# Side-chain changes in a nanobody designed against a molluscan DUF985 domain-containing protein

Target sequence: MSAEDREVFKKILNLEPHPEGNLFAIKWIGDRKVNFVEKTQHDGPRNVGSSINTLLTTPDFISWHRVLSDEIYFWHSGGVMKVHFIGKDGRHEFQILGDVLKNNAAQYQVVIPHDVWYAAEVIEGEHVLFSAVVMPGFEFKDWIAGDRGAMIAEFPQHRDLITRLTKNSV

Starting nanobody, numbered sequentially like the target: QVQLVESGGGLVRTGGSLRLSCAASGSISRIISTKWYRQAPGLQREWIATIYFFGGVNYASSVEGRFTGSRENEETVYLYLNNLEPEDTAVYYCEVRAQRGGRKYWGQGTQVTVSS

All structures and effects on binding described here are predictions, plausible estimates that have not been measured.

## Round 1. Y52F, F53I and N58S

These changes fall in CDR2 of the starting nanobody, the first template. Its Tyr52 hydrogen-bonds to target Glu16 and packs against Glu16, Phe24 and Ile26; its Phe53 rests on target Ile29 and Asn47; and its Asn58 hydrogen-bonds to the backbone of target Pro17. Predicted affinity is far lower, and no reliable complex emerges. Lost hydrogen bonds or reduced packing could be responsible, but their effects cannot be separated.

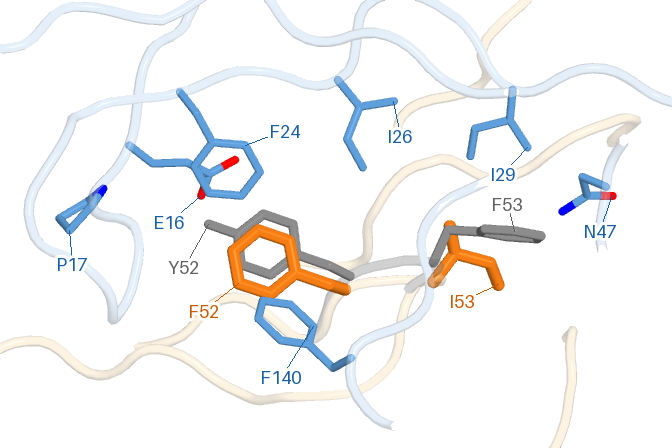
Y52F and F53I among target Glu16, Phe24, Ile26, Ile29 and Asn47, with old side chains gray, new ones orange and target residues blue. In every panel, a dashed line is a polar contact in that particular model; the text counts only contacts that most of the models share.

## Round 2. N58D

Here only the nanobody's Asn58, the partner of the target Pro17 backbone, is replaced. The change is expected to reduce affinity sharply and leaves the binding geometry uncertain. Aspartate has a similar shape but cannot donate a hydrogen bond, and its negative charge may be unwelcome near target Glu16.

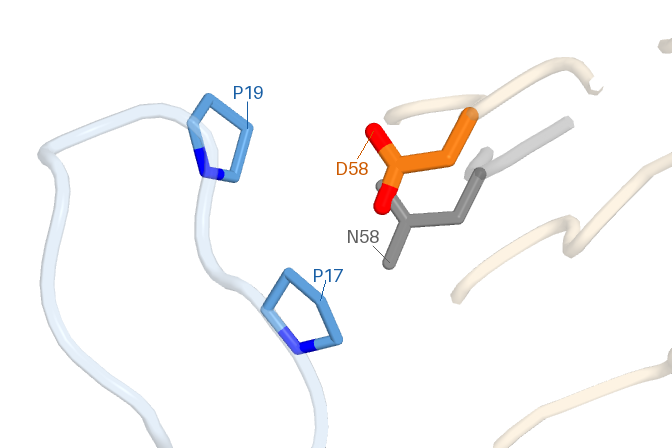
N58D beside target Pro17 and Pro19.

## Round 3. R30S and N58R

In CDR1, Arg30 lies against target Ile29 and Asp31 and hydrogen-bonds to Asn47 and the Gly30 backbone. It becomes serine, while arginine replaces the nanobody's Asn58 beside target Pro17. The variant ranks much worse, with no dependable placement on the target. Serine is probably too short to reproduce the contacts of Arg30, and arginine may be too long for position 58.

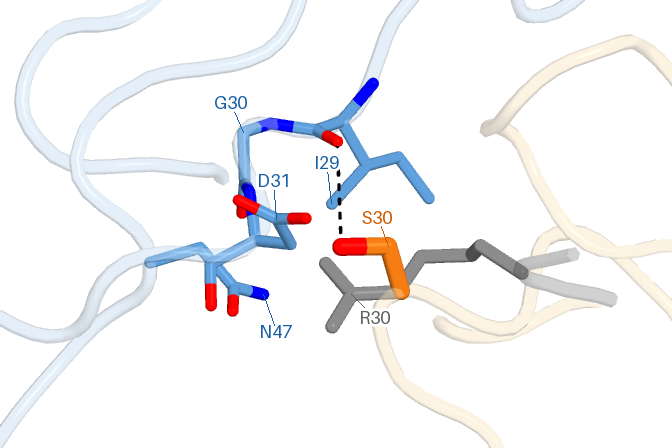
R30S near target Ile29, Gly30, Asp31 and Asn47.

## Round 4. F53Y and N58D

A hydroxyl is added to the nanobody's Phe53, which touches target Ile29 and Asn47, and aspartate again replaces the amide that bonds to target Pro17. This pair is predicted to be very damaging, and its contacts cannot be assigned. Since N58D alone has a similar effect, the result says little about Tyr53.

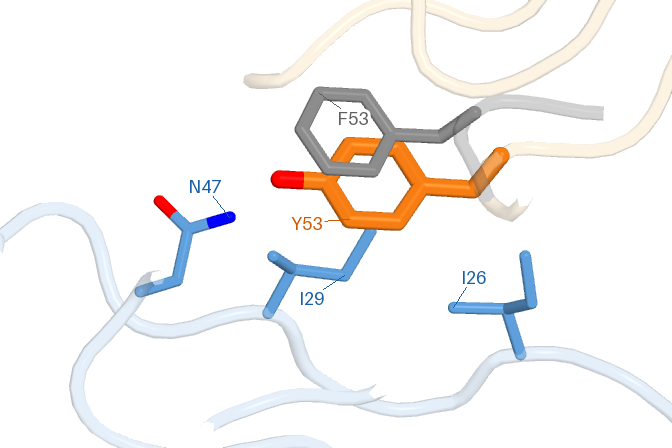
F53Y, superimposed on the template's pose, with target Ile26, Ile29 and Asn47.

## Round 5. F53L and G56M

Leucine replaces the CDR2 ring that rests on target Ile29 and Asn47, and methionine replaces the nanobody's Gly56, which only grazes target Phe140. The design is predicted to bind better and becomes the template.

Met56 packs against target Pro19, Phe24 and Phe140. Leu53 keeps the Ile29 contact but loses Asn47, and the nanobody's Phe54 stops packing on Phe140. The gain plausibly comes from a flexible, nonpolar side chain covering a hydrophobic patch that glycine leaves open, although neither change is tested alone.

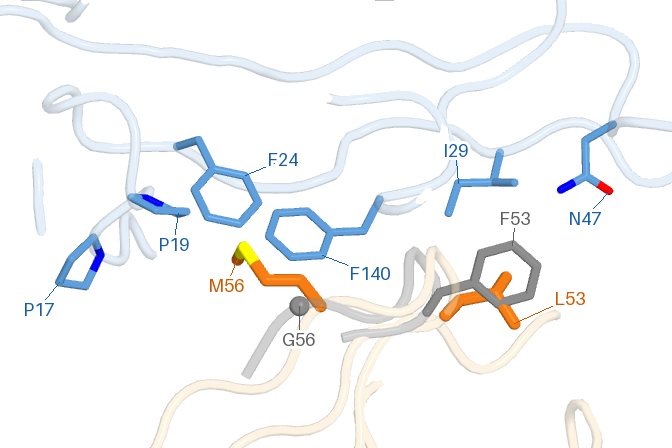
G56M and F53L with target Pro19, Phe24, Ile29, Asn47 and Phe140.

## Round 6. R30I, Y52W and G55R

In this template, Arg30 packs on target Ile29 and Asp31 and bonds to the backbone of Ile29 and Gly30. The nanobody's Tyr52 bonds to target Glu16 and lies on Phe24 and Ile26, while its Gly55 brushes target Phe140. Changing them together gives a much lower predicted affinity and no credible complex. Tryptophan and arginine may crowd CDR2, but the loss of Arg30 could also account for the result.

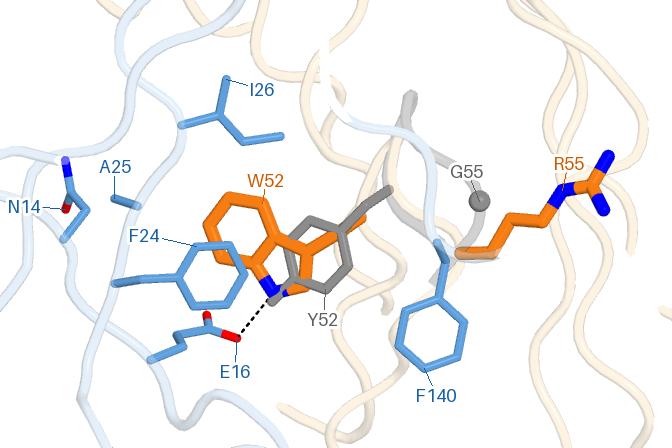
Y52W and G55R near target Glu16, Phe24, Ile26 and Phe140.

## Round 7. R30I and G102N

Isoleucine again replaces the arginine that bonds to the target backbone at Ile29 and Gly30. Its companion change is at Gly102 in CDR3, which has no persistent target contact. The variant ranks worse than the template.

Ile30 still packs on target Ile29 and Asp31, while Asn102 finds no steady partner. The nanobody's Phe54 shifts from target Phe24 to Ile29 and Ser50. Isoleucine's side chain cannot hydrogen-bond, which may matter in this setting.

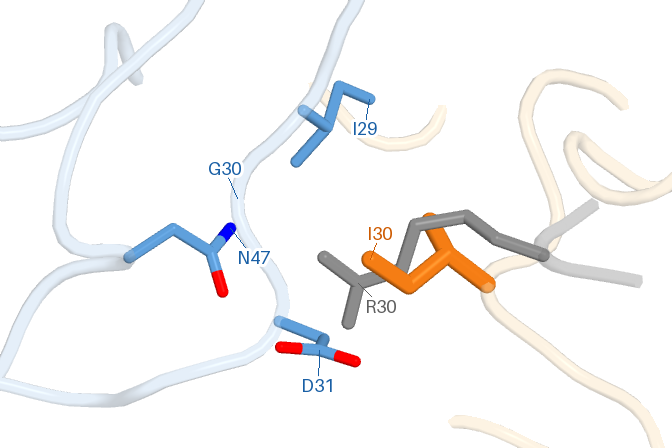
R30I beside target Ile29, Gly30, Asp31 and Asn47.

## Round 8. R30K, Y52R and F54Y

Lysine replaces the nanobody's backbone-binding Arg30, and arginine replaces its Tyr52 over target Glu16, Phe24 and Ile26. A hydroxyl is added to its Phe54, which packs on target Phe24, Ile26 and Phe138 and forms a main-chain hydrogen bond with Phe140. A large reduction in affinity is expected, with no trustworthy orientation. Arginine could in principle pair with Glu16, but both CDR2 changes bring more polar groups onto a largely hydrophobic surface, a possible cause.

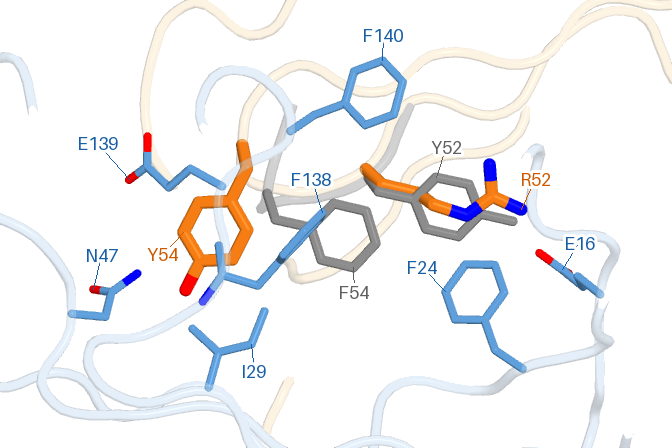
F54Y and Y52R, overlaid on the template's pose, with target Glu16, Phe24, Phe138 and Phe140.

## Round 9. K35R and Q99V

The nanobody's Lys35 forms a salt bridge with target Glu16, and its CDR3 residue Gln99 packs on target Trp28 and bonds to the Ile29 backbone. With both replaced, the design is predicted to bind far worse and has no well-defined pose. Valine lacks glutamine's reach and amide, while arginine, despite keeping the charge, may not fit the geometry of the salt bridge.

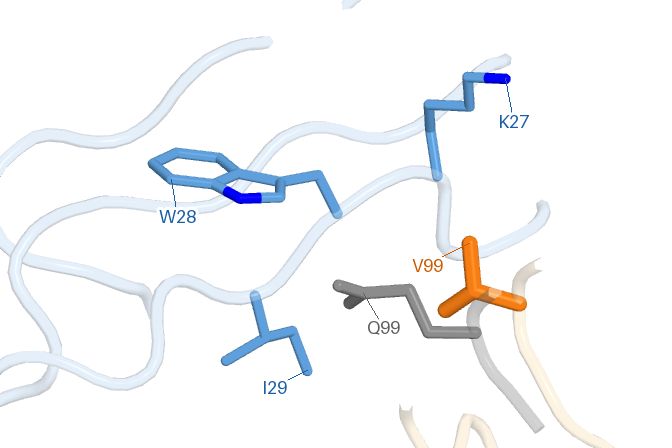
Q99V, placed on the template's pose, beside target Lys27, Trp28 and Ile29.

## Round 10. R30I

The nanobody's Arg30, with its contacts to target Ile29, Gly30 and Asp31, is now changed alone. Isoleucine is predicted to be highly damaging, and the complex cannot be modelled with confidence. This template appears to depend on the arginine, perhaps for its hydrogen bonds. The available contacts do not explain why the penalty is milder alongside G102N.

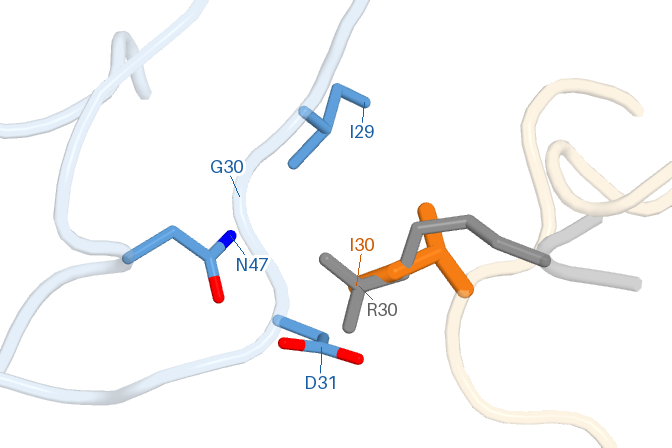
R30I with target Ile29, Gly30, Asp31 and Asn47.

## Round 11. I32L

Ile32 in CDR1 packs against Ile26 on a target strand. Its isomer leucine is predicted to be tolerated, with essentially unchanged affinity, and the template is retained. Leu32 touches target Ile29 as well as Ile26, suggesting that either aliphatic shape suits this nonpolar surface.

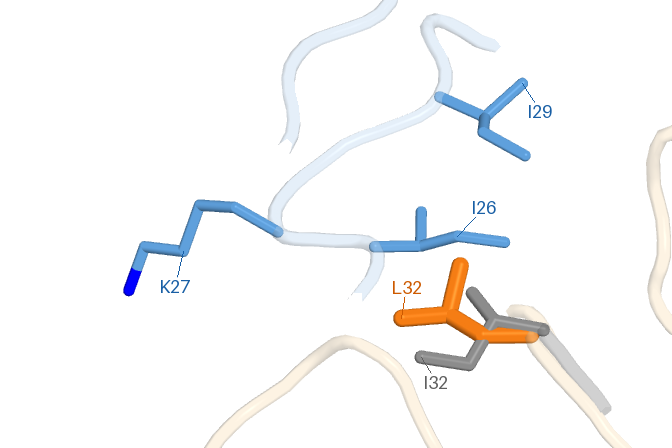
I32L near target Ile26, Lys27 and Ile29.

## Round 12. I32F, T50K and F54L

The nanobody's Ile32 touches target Ile26, its Thr50 only skims target Glu16, and its Phe54 covers target Phe24, Ile26 and Phe138 while bonding to the Phe140 main chain. Replacing them ranks far worse and yields no reliable interface. Phe32 may be too bulky, Lys50 may crowd the nanobody's own Lys35 near Glu16, or Leu54 may cover too little surface.

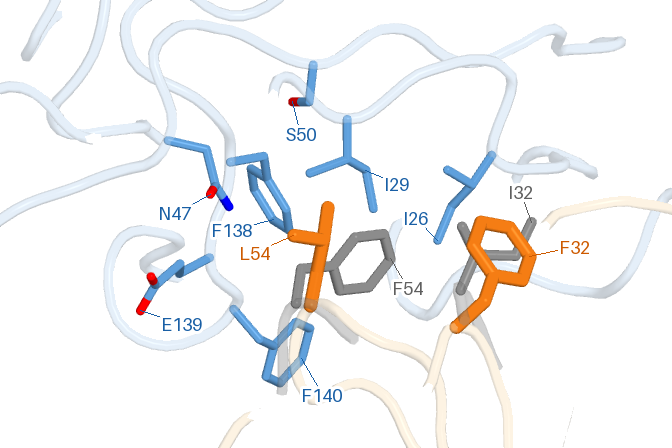
F54L and I32F among target Ile26, Ile29, Phe138 and Phe140.

## Round 13. G102N

The nanobody's Gly102, which has no lasting target partner, is changed alone. Predicted affinity stays about the same, and the change is not kept. Asn102 likewise makes no steady contact, pointing to R30I as the likelier source of the loss in round 7.

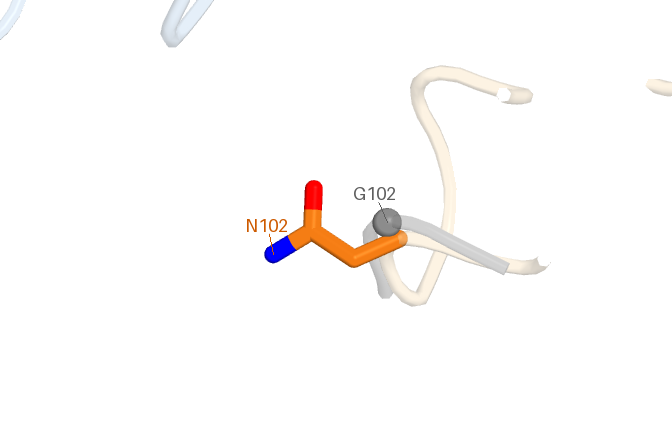
G102N, with no target residue near enough to be drawn.

## Round 14. R30I, I32L and L53Y

This combination replaces the nanobody's Arg30 along target Ile29 to Asp31, its Ile32 on target Ile26, and its Leu53 on target Ile29. It is predicted to be advantageous, and all three changes enter the template.

Tyr53 packs on target Ile29 and Asn47 and hydrogen-bonds to Asn47. Ile30 retains the packing on Ile29 and Asp31 without the backbone bonds, and Leu32 only lightly touches Ile26 and Ile29. In CDR2, Tyr52 gains packing on target Glu16, and Phe54 trades target Phe24 for Ile29 and Ser50.

Because R30I alone is predicted to be damaging and I32L neutral, Tyr53 is the natural candidate for the gain: its ring suits Ile29 and its hydroxyl suits Asn47. It is not isolated, however, and the changes may act cooperatively.

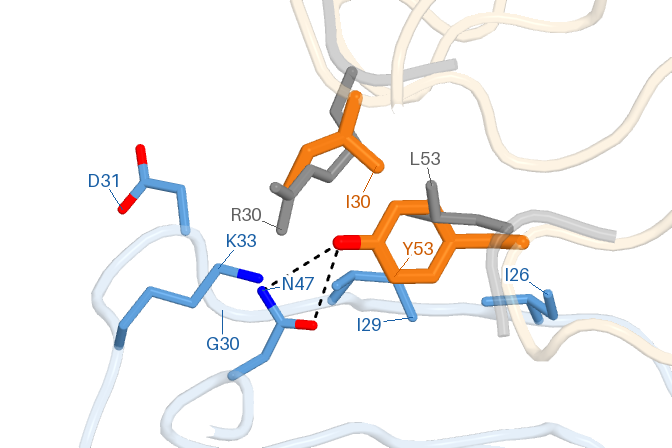
R30I and L53Y with target Ile29, Gly30, Asp31 and Asn47.

## Round 15. Y52F

The nanobody's Tyr52 packs on target Glu16, Phe24 and Ile26 and hydrogen-bonds to Glu16. Removing its hydroxyl is expected to enhance affinity, and Phe52 is carried forward.

The ring keeps its packing partners, while the nanobody's Thr50 now touches and hydrogen-bonds to target Glu16, and its Phe54 regains target Phe24. The hydroxyl seems dispensable here because a neighbour takes over its polar role. Round 1 included the same change, but with different companions and another template.

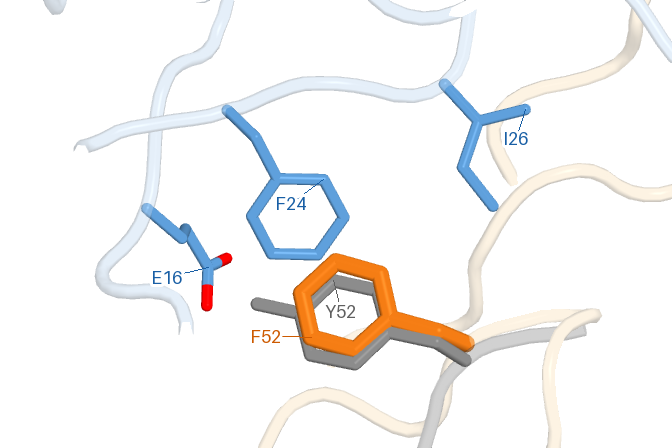
Y52F against target Glu16, Phe24 and Ile26.

## Round 16. L32M and Y53K

Methionine replaces the nanobody's Leu32 on target Ile26, and lysine replaces its Tyr53, which engages target Ile29 and Asn47. Predicted affinity is lower, so the template stands.

Met32 preserves the Ile26 contact. Lys53 still touches Ile29, but loses Asn47 and brings a positive charge close to target Lys33. The nanobody's Lys104 also loses its hydrogen bond to target Asn14. Charge repulsion and the missing Asn47 bond are plausible causes.

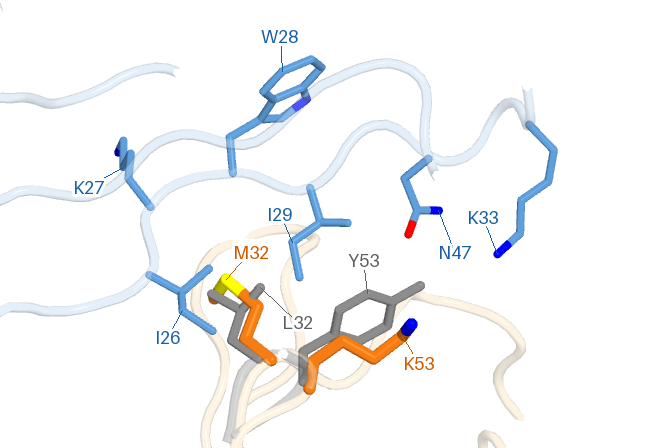
Y53K and L32M near target Ile26, Ile29, Lys33 and Asn47.

## Round 17. F52M and Y53L

Adjacent CDR2 rings become nonaromatic: Phe52, on target Glu16, Phe24 and Ile26, and Tyr53, on target Ile29 and Asn47. The variant is predicted to bind much worse and is set aside.

Met52 loses target Ile26, Leu53 loses Asn47, and the nanobody's Phe54 leaves target Phe24, Ser50 and Ile52. New contacts from its Leu32 to target Lys27 and its Arg97 to target Asn14 apparently do not compensate. The rings may both cover the target and help position Phe54.

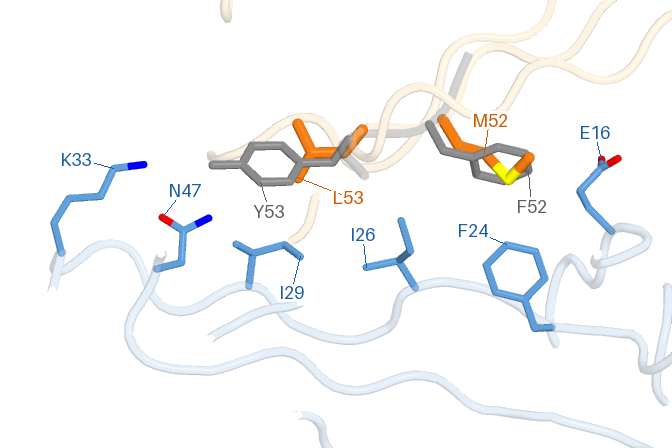
F52M and Y53L among target Glu16, Phe24, Ile26, Ile29 and Asn47.

## The resulting design and the target's preferences

The round 15 design is the best overall. Carrying R30I, I32L, Y52F, F53Y and G56M, it ranks far better than the start and has a confidently predicted interface.

Final sequence: QVQLVESGGGLVRTGGSLRLSCAASGSISIILSTKWYRQAPGLQREWIATIFYFGMVNYASSVEGRFTGSRENEETVYLYLNNLEPEDTAVYYCEVRAQRGGRKYWGQGTQVTVSS

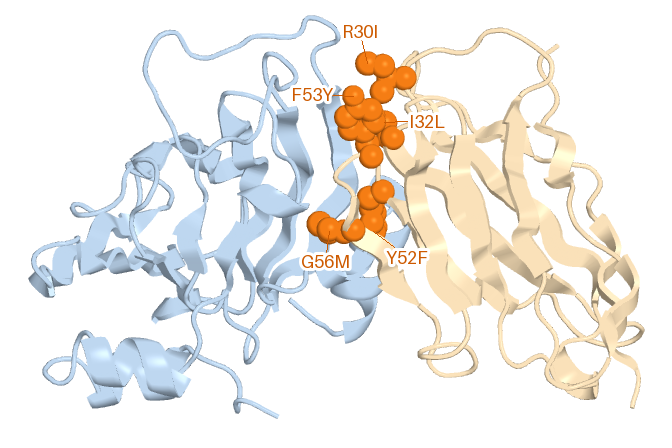
The final complex, with the target pale blue, the nanobody pale orange and side chains that differ from the start as orange spheres.

The predictions favor a hydrophobic CDR2 spread over the target's strands. Phe52 covers target Phe24 and Ile26, Tyr53 joins packing on target Ile29 to a hydrogen bond with Asn47, and Phe54 extends across these strands to target Phe138 and the Phe140 backbone. Met56 covers target His18, Pro19, Phe24 and Phe140. In CDR1, isoleucine or leucine suits position 32, whereas Ile30 is favored only together with Leu32 and Tyr53.

Polar partners surround this core. Target Glu16 receives a salt bridge from Lys35 and hydrogen bonds from Thr50 and Asn58, the last also bonding to the target Pro17 backbone. In CDR3, Arg97 and Gln99 bond to the target backbone at Ile26 and Ile29, and Lys104 to target Asn14, while framework Glu74 pairs with target Lys33.

The predictions argue most directly against aspartate at nanobody position 58 and against introducing Ile30 on its own. Combined changes also caution against a positive charge at position 53, near target Lys33, against giving up the CDR2 rings, and against replacing Lys35 and Gln99 together.